# Mutating a minibinder against S-adenosylmethionine decarboxylase proenzyme

The target was S-adenosylmethionine decarboxylase proenzyme from Myxococcota.

Target sequence: MESLGRHLLVEYHGCNAEVLNDLVRIEALMRLAAQQARATIVASVFHPFTPQGVSGVVVVEESHLSIHTWPETGYAAVDFYTCGECMPERAYETLKEGLEAERSEVMVVHRGTYPPSPSLKVLTHYSEESTHNMSEDNTAVGGESSS

Starting binder sequence: GAYLSAEAKKAIASAIRAELGPDVEYEIEDPYSENSNPWIIVDLTKAKSRKEIRRLYFRVKREIKKVLRRYGVDPKKAILLGETN

Here is the predicted structure of the unmutated complex.
Amino acid sequence: MESLGRHLLVEYHGCNAEVLNDLVRIEALMRLAAQQARATIVASVFHPFTPQGVSGVVVVEESHLSIHTWPETGYAAVDFYTCGECMPERAYETLKEGLEAERSEVMVVHRGTYPPSPSLKVLTHYSEESTHNMSEDNTAVGGESSS
Amino acid sequence: GAYLSAEAKKAIASAIRAELGPDVEYEIEDPYSENSNPWIIVDLTKAKSRKEIRRLYFRVKREIKKVLRRYGVDPKKAILLGETN
Repeated sequence: MESLGRHLLVEYHGCNAEVLNDLVRIEALMRLAAQQARATIVASVFHPFTPQGVSGVVVVEESHLSIHTWPETGYAAVDFYTCGECMPERAYETLKEGLEAERSEVMVVHRGTYPPSPSLKVLTHYSEESTHNMSEDNTAVGGESSS
Repeated sequence: GAYLSAEAKKAIASAIRAELGPDVEYEIEDPYSENSNPWIIVDLTKAKSRKEIRRLYFRVKREIKKVLRRYGVDPKKAILLGETN
């Protein structure tokens, strides 16, 4: 199966709120992500919101990258659509690092499949096995302590 | 990103089938270029809940990482994807 491109829909969680609200830094990170994916930047537009948050798009010859941030919850929604010669996984890692995301999920869709598919398959990558137990101390207190 | 040898692909497939059953569908995509990472896709559509999807995903990921190390491939240079509903 051949496709025209891969579309990554990324959920970034636990991001640095100051970064998520920094228009200049978000634009720089998104342009860097495009470069790391070996995409050719054509133009970009970024807009800050009141009271906070940034939306933006980087147009590349191979399609686009876009972002919207919610500093109040440490969340960013990103999508990256590029042709098969690009390396979208590099953009994903660049943003994960630059946003200081603690956790992320990626949904991948192959677009423009040949032969045409009657439905889109959703492929998911998880960065971390989600666990709220950073330590057994939270649960082991009941087994050891009666203080 | 390097090509996975035929032997590595066979070992990855065996690990996937051991964790998910002999009839599980999977795909091991070669990189588009020498600098791209291979993508490993496993069918998780039979899982009945999000908790089960994540549990199976990480069980398979652990076993694939062991195989990648055995064949001298940095596990961070391969992307595991689970097909879900």

All structures and effects on binding described here were computed from a model of the interface, not measured.

## 1. E29->S + E83->V

Predicted binding was reduced when the starting binder received E29->S + E83->V. Binder E29, in strand 1, had no consistent partner, while E83, in strand 3, lay against target K121 and L123. The mutant could not be placed reliably on the target. Losing an acidic side chain beside a lysine may have mattered, but neither mutation was tested alone.

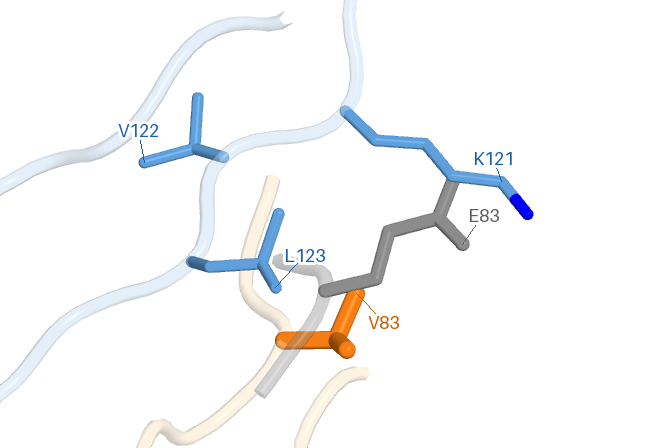
Binder E83->V beside target K121, V122 and L123, with the old side chain in gray, the new one in orange and target residues in blue. The close-ups each come from a single predicted structure, whose polar contacts are dashed; only those that persist from model to model count as bonds in the text.

## 2. I79->Y + L81->I

The strand 3 pair I79->Y + L81->I was predicted to be very harmful. Binder I79 had rested on target E89 and H125, and L81 on target L123, T124 and H125. No dependable arrangement remained. Tyrosine added bulk and isoleucine moved a branch closer to the backbone, and either could have spoiled the fit.

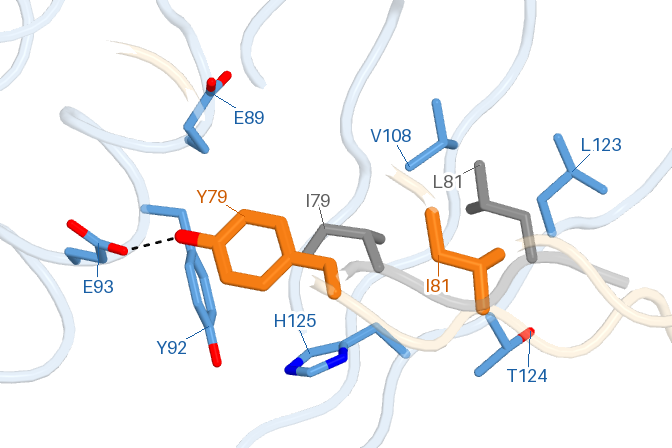
Binder I79->Y + L81->I with target E89, Y92, E93, V108, L123, T124 and H125.

## 3. F58->V + L80->M

With F58->V + L80->M, the modelled interaction became much weaker. Binder F58, in helix 2, had covered target Y126, E128 and E129, whereas L80, in strand 3, hydrogen-bonded to target H125 through its backbone. The mutant's position was uncertain. Since methionine retains those backbone groups, the lost aromatic surface was the simpler, though unproven, explanation.

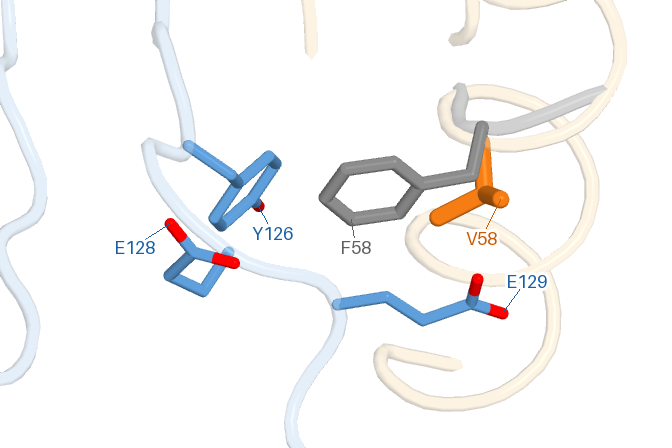
Binder F58->V, overlaid on the earlier design's pose, with target Y126, E128 and E129.

## 4. I41->V + I53->Y + Y57->Q

Predicted affinity was far lower for I41->V + I53->Y + Y57->Q. Binder I41, in strand 2, had touched target L123. In helix 2, I53 grazed target Y126, while Y57 leaned on that residue and hydrogen-bonded to its backbone and to target H125. No reliable complex emerged. Glutamine can form hydrogen bonds but lacks a ring for packing, one possible cost among the three changes.

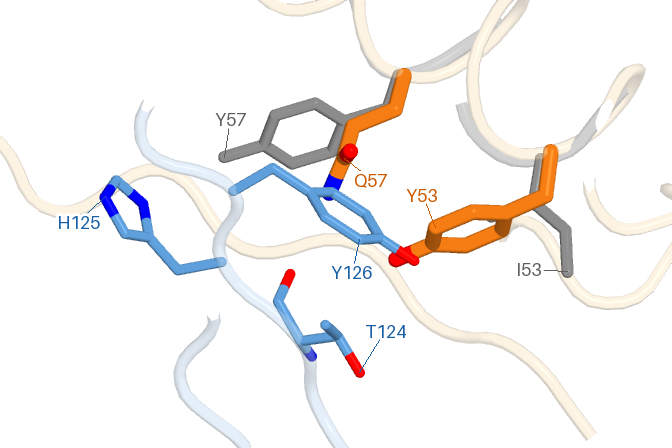
Binder I53->Y + Y57->Q, overlaid on the earlier design's pose, with target T124, H125 and Y126.

## 5. E29->V + S36->A

The mutant E29->V + S36->A was predicted to be deleterious. Binder E29 had no lasting contact, and loop residue S36 only brushed target M87 and E89. Both mutations removed polar groups, but such sparse contacts did not explain why the binder's placement became uncertain.

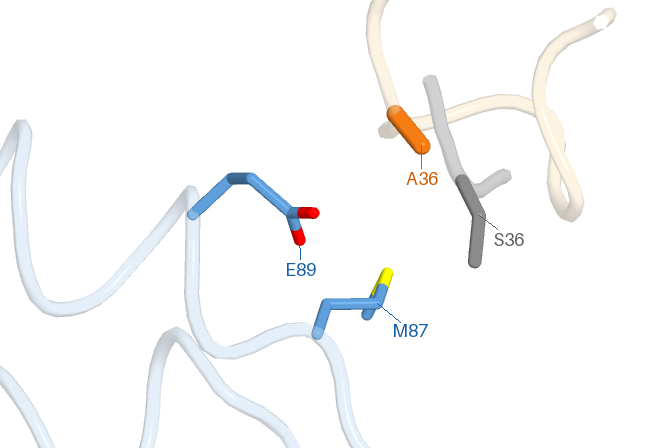
Binder S36->A near target M87 and E89.

## 6. W39->F + F58->K + T84->W

Predicted binding was greatly reduced by W39->F + F58->K + T84->W. Binder W39, in strand 2, had lain against target R6 and V108, F58 against target Y126 and nearby glutamates, and T84, in strand 3, had paired backbones with target V122. The model found no convincing fit. A smaller ring, a lost ring and added bulk on a paired strand were all plausible causes.

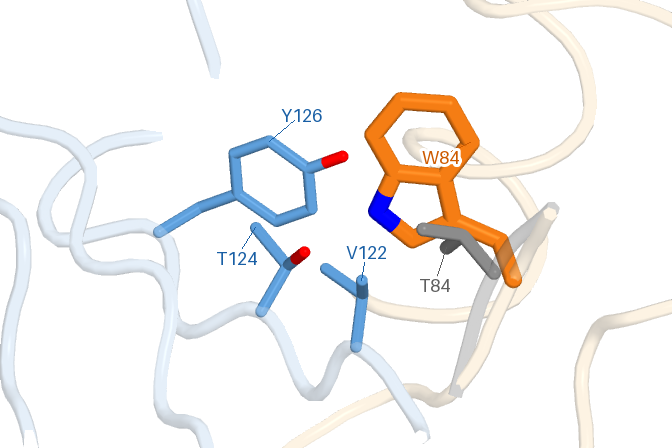
Binder T84->W, overlaid on the earlier design's pose, with target V122, T124 and Y126.

## 7. Y32->N + S33->G + N35->D

The loop mutations Y32->N + S33->G + N35->D were predicted to be helpful, and this mutant replaced the starting design as the current lead. Binder Y32 had touched target R6 and G84, but N32 kept no regular contact, and position 33 had none before or after. Binder N35 had made a backbone hydrogen bond to target R90, whereas D35 lightly touched target R38, M87 and R90. A negative charge near two arginines may have helped, as may glycine's flexibility, but their shares could not be separated.

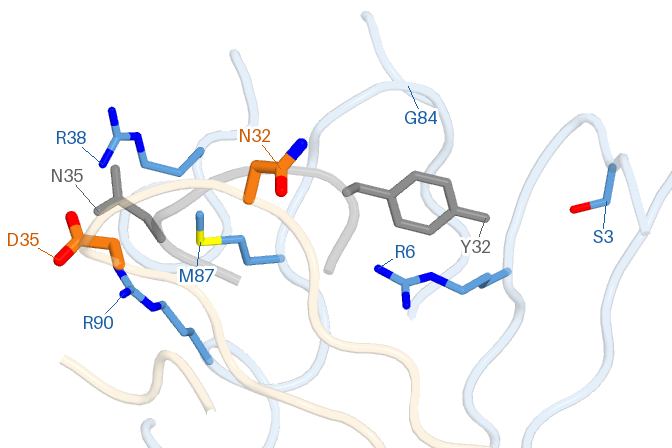
Binder Y32->N + N35->D with target S3, R6, R38, G84, M87 and R90.

## 8. W39->V + Y57->S + K61->Q

Against the new lead, W39->V + Y57->S + K61->Q gave much lower predicted affinity. Binder W39 had contacted target R6, E89 and V108, Y57 had engaged target H125 and Y126, and K61, in helix 2, had hydrogen-bonded to the target Y126 backbone. The mutant lacked a well-defined placement, perhaps because smaller side chains depleted both patches at once.

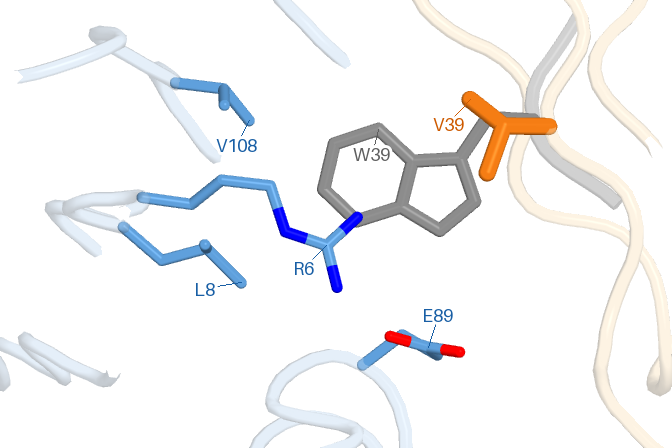
Binder W39->V, overlaid on the earlier design's pose, with target R6, L8, E89 and V108.

## 9. Y57->L + I79->L + T84->Y

The combination Y57->L + I79->L + T84->Y was predicted to be strongly deleterious. Binder Y57 and I79 had both met target H125, and T84 had paired with target V122. The new contacts were unresolved. Leucine could not supply the tyrosine's side-chain hydrogen bonds, although reshaping position 79 or enlarging position 84 might also have contributed.

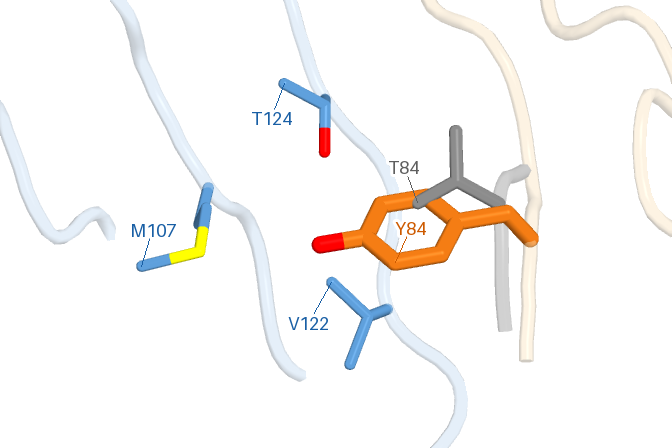
Binder T84->Y, overlaid on the earlier design's pose, with target M107, V122 and T124.

## 10. I79->D + E83->D

The modelled interaction weakened sharply with I79->D + E83->D. In the current lead, binder I79 sat against target H125, while E83 touched target L123 and formed a salt bridge with target K121. The mutant yielded no trustworthy complex. Putting a charge in place of a hydrophobic packing group was chemically more drastic than shortening an acid, making position 79 the likelier cause.

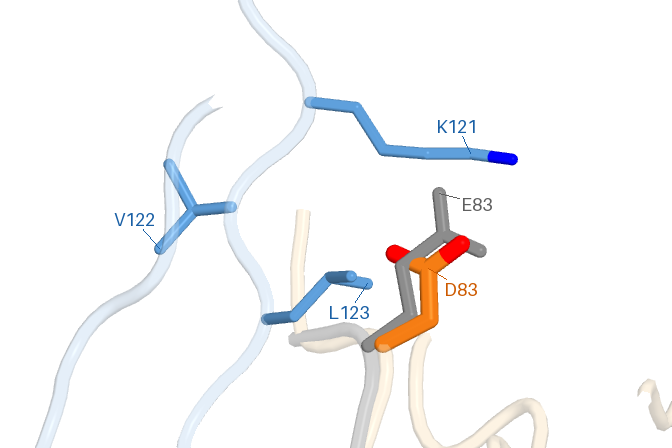
Binder E83->D, overlaid on the earlier design's pose, with target K121, V122 and L123.

## 11. R50->K + E83->D

Predicted binding was essentially unchanged by R50->K + E83->D, and the current lead was kept. Binder position 50, in helix 2, skimmed target E136 with either side chain. Binder D83 preserved the packing and the salt bridge to target K121, though the backbone bond between binder T84 and target V122 disappeared. The shorter acid seemed tolerable, pointing again to I79->D as the main liability of the previous mutant.

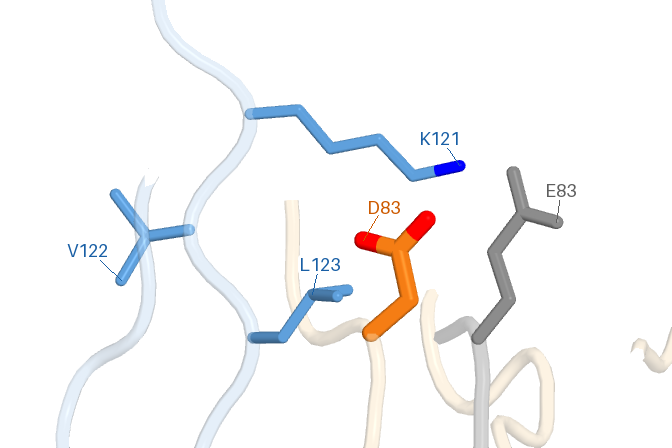
Binder E83->D with target K121, V122 and L123.

## 12. N37->I + L81->F

Predicted affinity was much higher with N37->I + L81->F, which became the current lead. Binder loop position 37 lay against target E89 both before and after. In strand 3, F81 kept the leucine's contacts with target V108, L123, T124 and H125, and also reached target V106. The larger ring probably filled this mostly hydrophobic surface more completely, although I37 may have shared the credit.

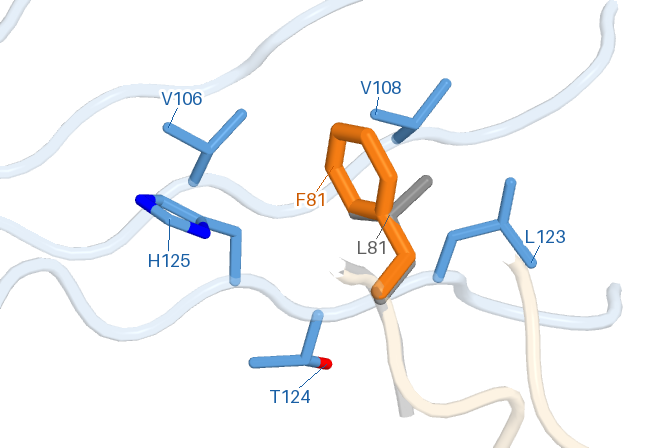
Binder L81->F with target V106, V108, L123, T124 and H125.

## 13. I53->M + I79->Q

I53->M + I79->Q was predicted to be highly harmful. Binder M53 made fuller contact with target Y126, while Q79 traded packing on target Y92 and H125 for a hydrogen bond to target K96. The binder shifted: its F81 reached target Y92 and its T84 bonded to target T124, but its E29 and W39 lost target R6 and its I37 lost target E89. The new contacts apparently did not compensate for those surrendered.

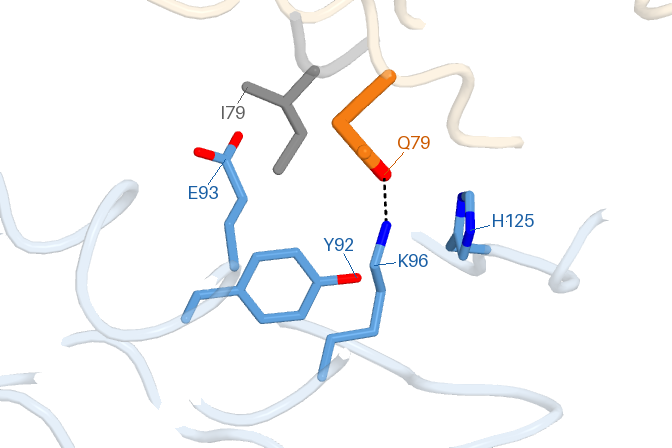
Binder I79->Q with target Y92, E93, K96 and H125.

## 14. I37->F + F58->R + K61->N

A much weaker modelled interaction followed I37->F + F58->R + K61->N. Binder F37 retained target E89 and added E93. However, R58 lost the phenylalanine's hold on target Y126, E128 and E129, and N61 only grazed target Y126 and E128, without the lysine's hydrogen bond. The helix 2 losses probably dominated, and arginine found no stable partner despite the nearby glutamates.

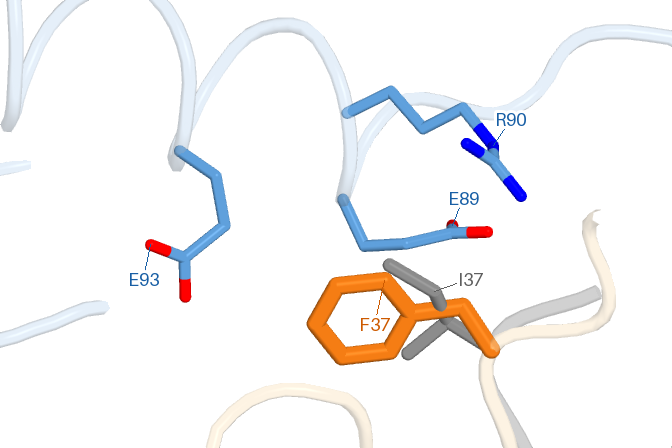
Binder I37->F with target E89, R90 and E93.

## 15. I37->N + F81->V

Predicted binding fell steeply with I37->N + F81->V. Binder I37 had touched target E89, and F81 had spanned the target strands carrying V106 and L123. This mutant could not be positioned with confidence, although it differed from mutant 7 only in having valine rather than leucine at position 81. That suggested valine was too short for this surface.

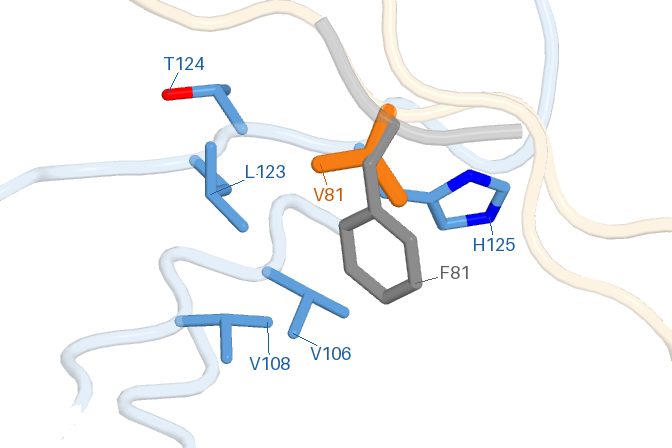
Binder F81->V with target V106, V108, L123, T124 and H125.

## 16. D35->Q + G82->W

The pair D35->Q + G82->W was predicted to be severely deleterious. In the current lead, binder D35 formed a salt bridge with target R38, touched target M87 and made a backbone hydrogen bond to target R90. Binder G82, in strand 3, paired backbones with target T124. No clear binding mode survived, possibly because glutamine removed the charge or tryptophan crowded the paired strands.

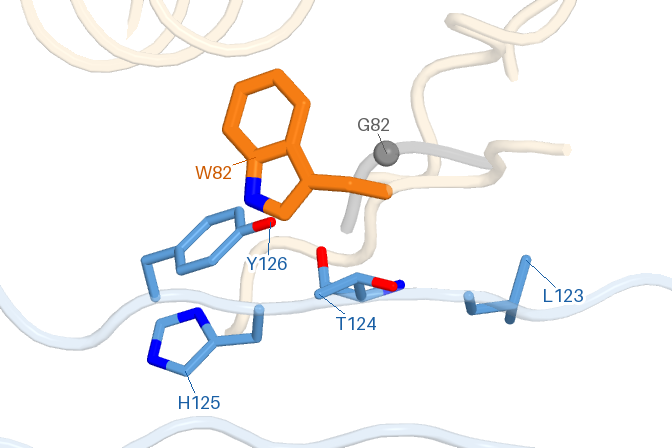
Binder G82->W, overlaid on the earlier design's pose, with target L123, T124, H125 and Y126.

## 17. Y57->T + T84->Y

For Y57->T + T84->Y, predicted affinity was far lower. Binder Y57 had provided packing and hydrogen bonds at target H125 and Y126, and T84 a backbone bond to target V122. The mutant's geometry was uncertain. Threonine probably lacked the reach needed at position 57, but an aromatic residue at position 84 remained an alternative explanation.

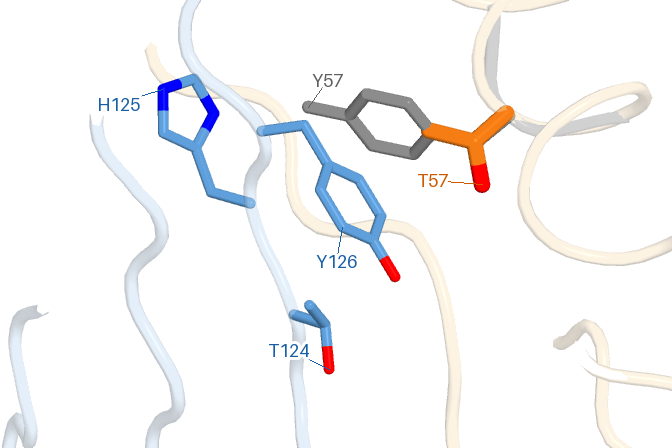
Binder Y57->T, overlaid on the earlier design's pose, with target T124, H125 and Y126.

## 18. W39->K + F58->Y + E83->F

W39->K + F58->Y + E83->F greatly reduced predicted binding. Binder W39 had nestled among target R6, E89, V108 and L123, hydrogen-bonding to the glutamate, but the mutant had no credible placement. Lysine may have been repelled by target R6, and F83 could not keep the salt bridge to target K121. The effect of a hydroxyl at position 58, beside target Y126, could not be isolated.

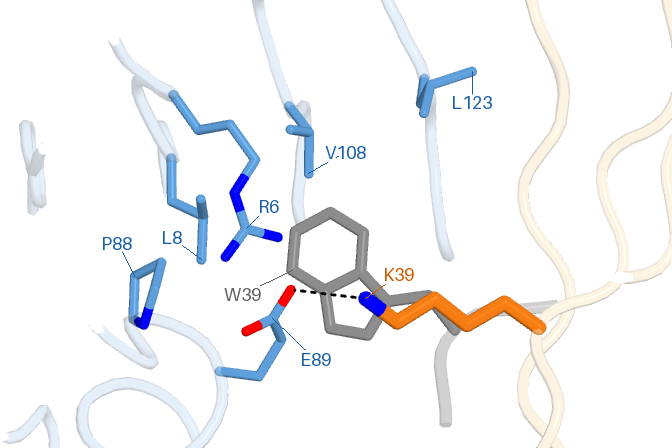
Binder W39->K with target R6, L8, P88, E89, V108 and L123.

## 19. G82->S + T84->M

The modelled interaction was much weaker after G82->S + T84->M. Both binder positions kept their backbone bonds, to target T124 and V122 respectively, and M84 added packing on target T124. Elsewhere, binder Y57 no longer packed against target H125, nor binder E83 against target K121. Larger side chains may have displaced their neighbours, though these modest changes did not fully explain so large a drop.

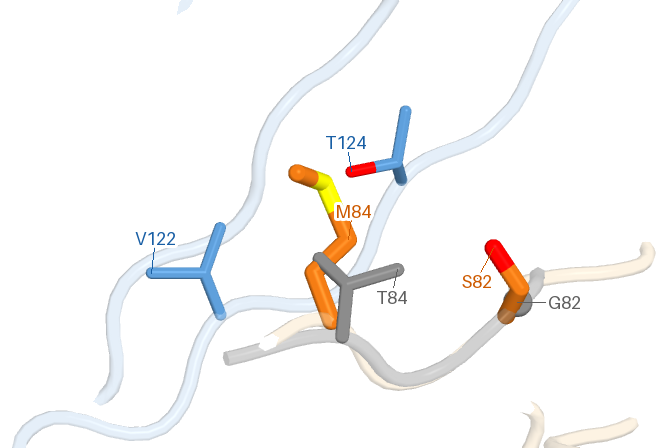
Binder G82->S + T84->M with target V122 and T124.

## What the target wanted from a binder

The best design overall was mutant 12, carrying Y32->N + S33->G + N35->D + N37->I + L81->F. Its interface was modelled with confidence, and its predicted binding was greatly improved over the start.

Final binder sequence: GAYLSAEAKKAIASAIRAELGPDVEYEIEDPNGEDSIPWIIVDLTKAKSRKEIRRLYFRVKREIKKVLRRYGVDPKKAILFGETN

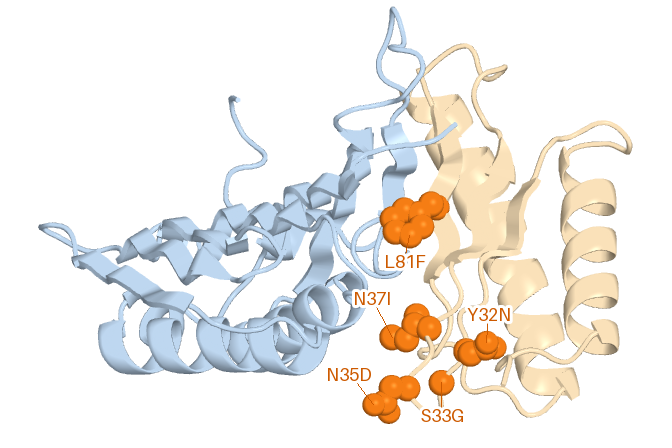
The final complex, with the target in pale blue, the binder in pale orange and side chains that differ from the start as orange spheres.

The predictions favored a binder whose strand 3 paired with the target strand from V122 to H125, through the backbones of binder L80, G82 and T84. Along it, they favored a large hydrophobic ring at position 81 to reach target V106 and V108, isoleucine at 79 against target Y92 and H125, and an acid of either length at 83 beside target K121.

Two flanking patches completed the modelled interface. Binder Y57, F58 and K61 supplied aromatic packing and hydrogen bonds around target Y126, while binder W39 and I41 covered target L123, with the tryptophan extending to target R6, E89 and V108. At the rim, binder E29 and D35 formed salt bridges with target R6 and R38 respectively, and binder I37 rested on target E89.

The predictions disfavored mutants that replaced the aromatics at binder positions 39, 57 or 58, made 79 polar, shrank 81, or enlarged 82 or 84. Because mutations always came in groups, these preferences were inferred from combinations and were less certain for any single position.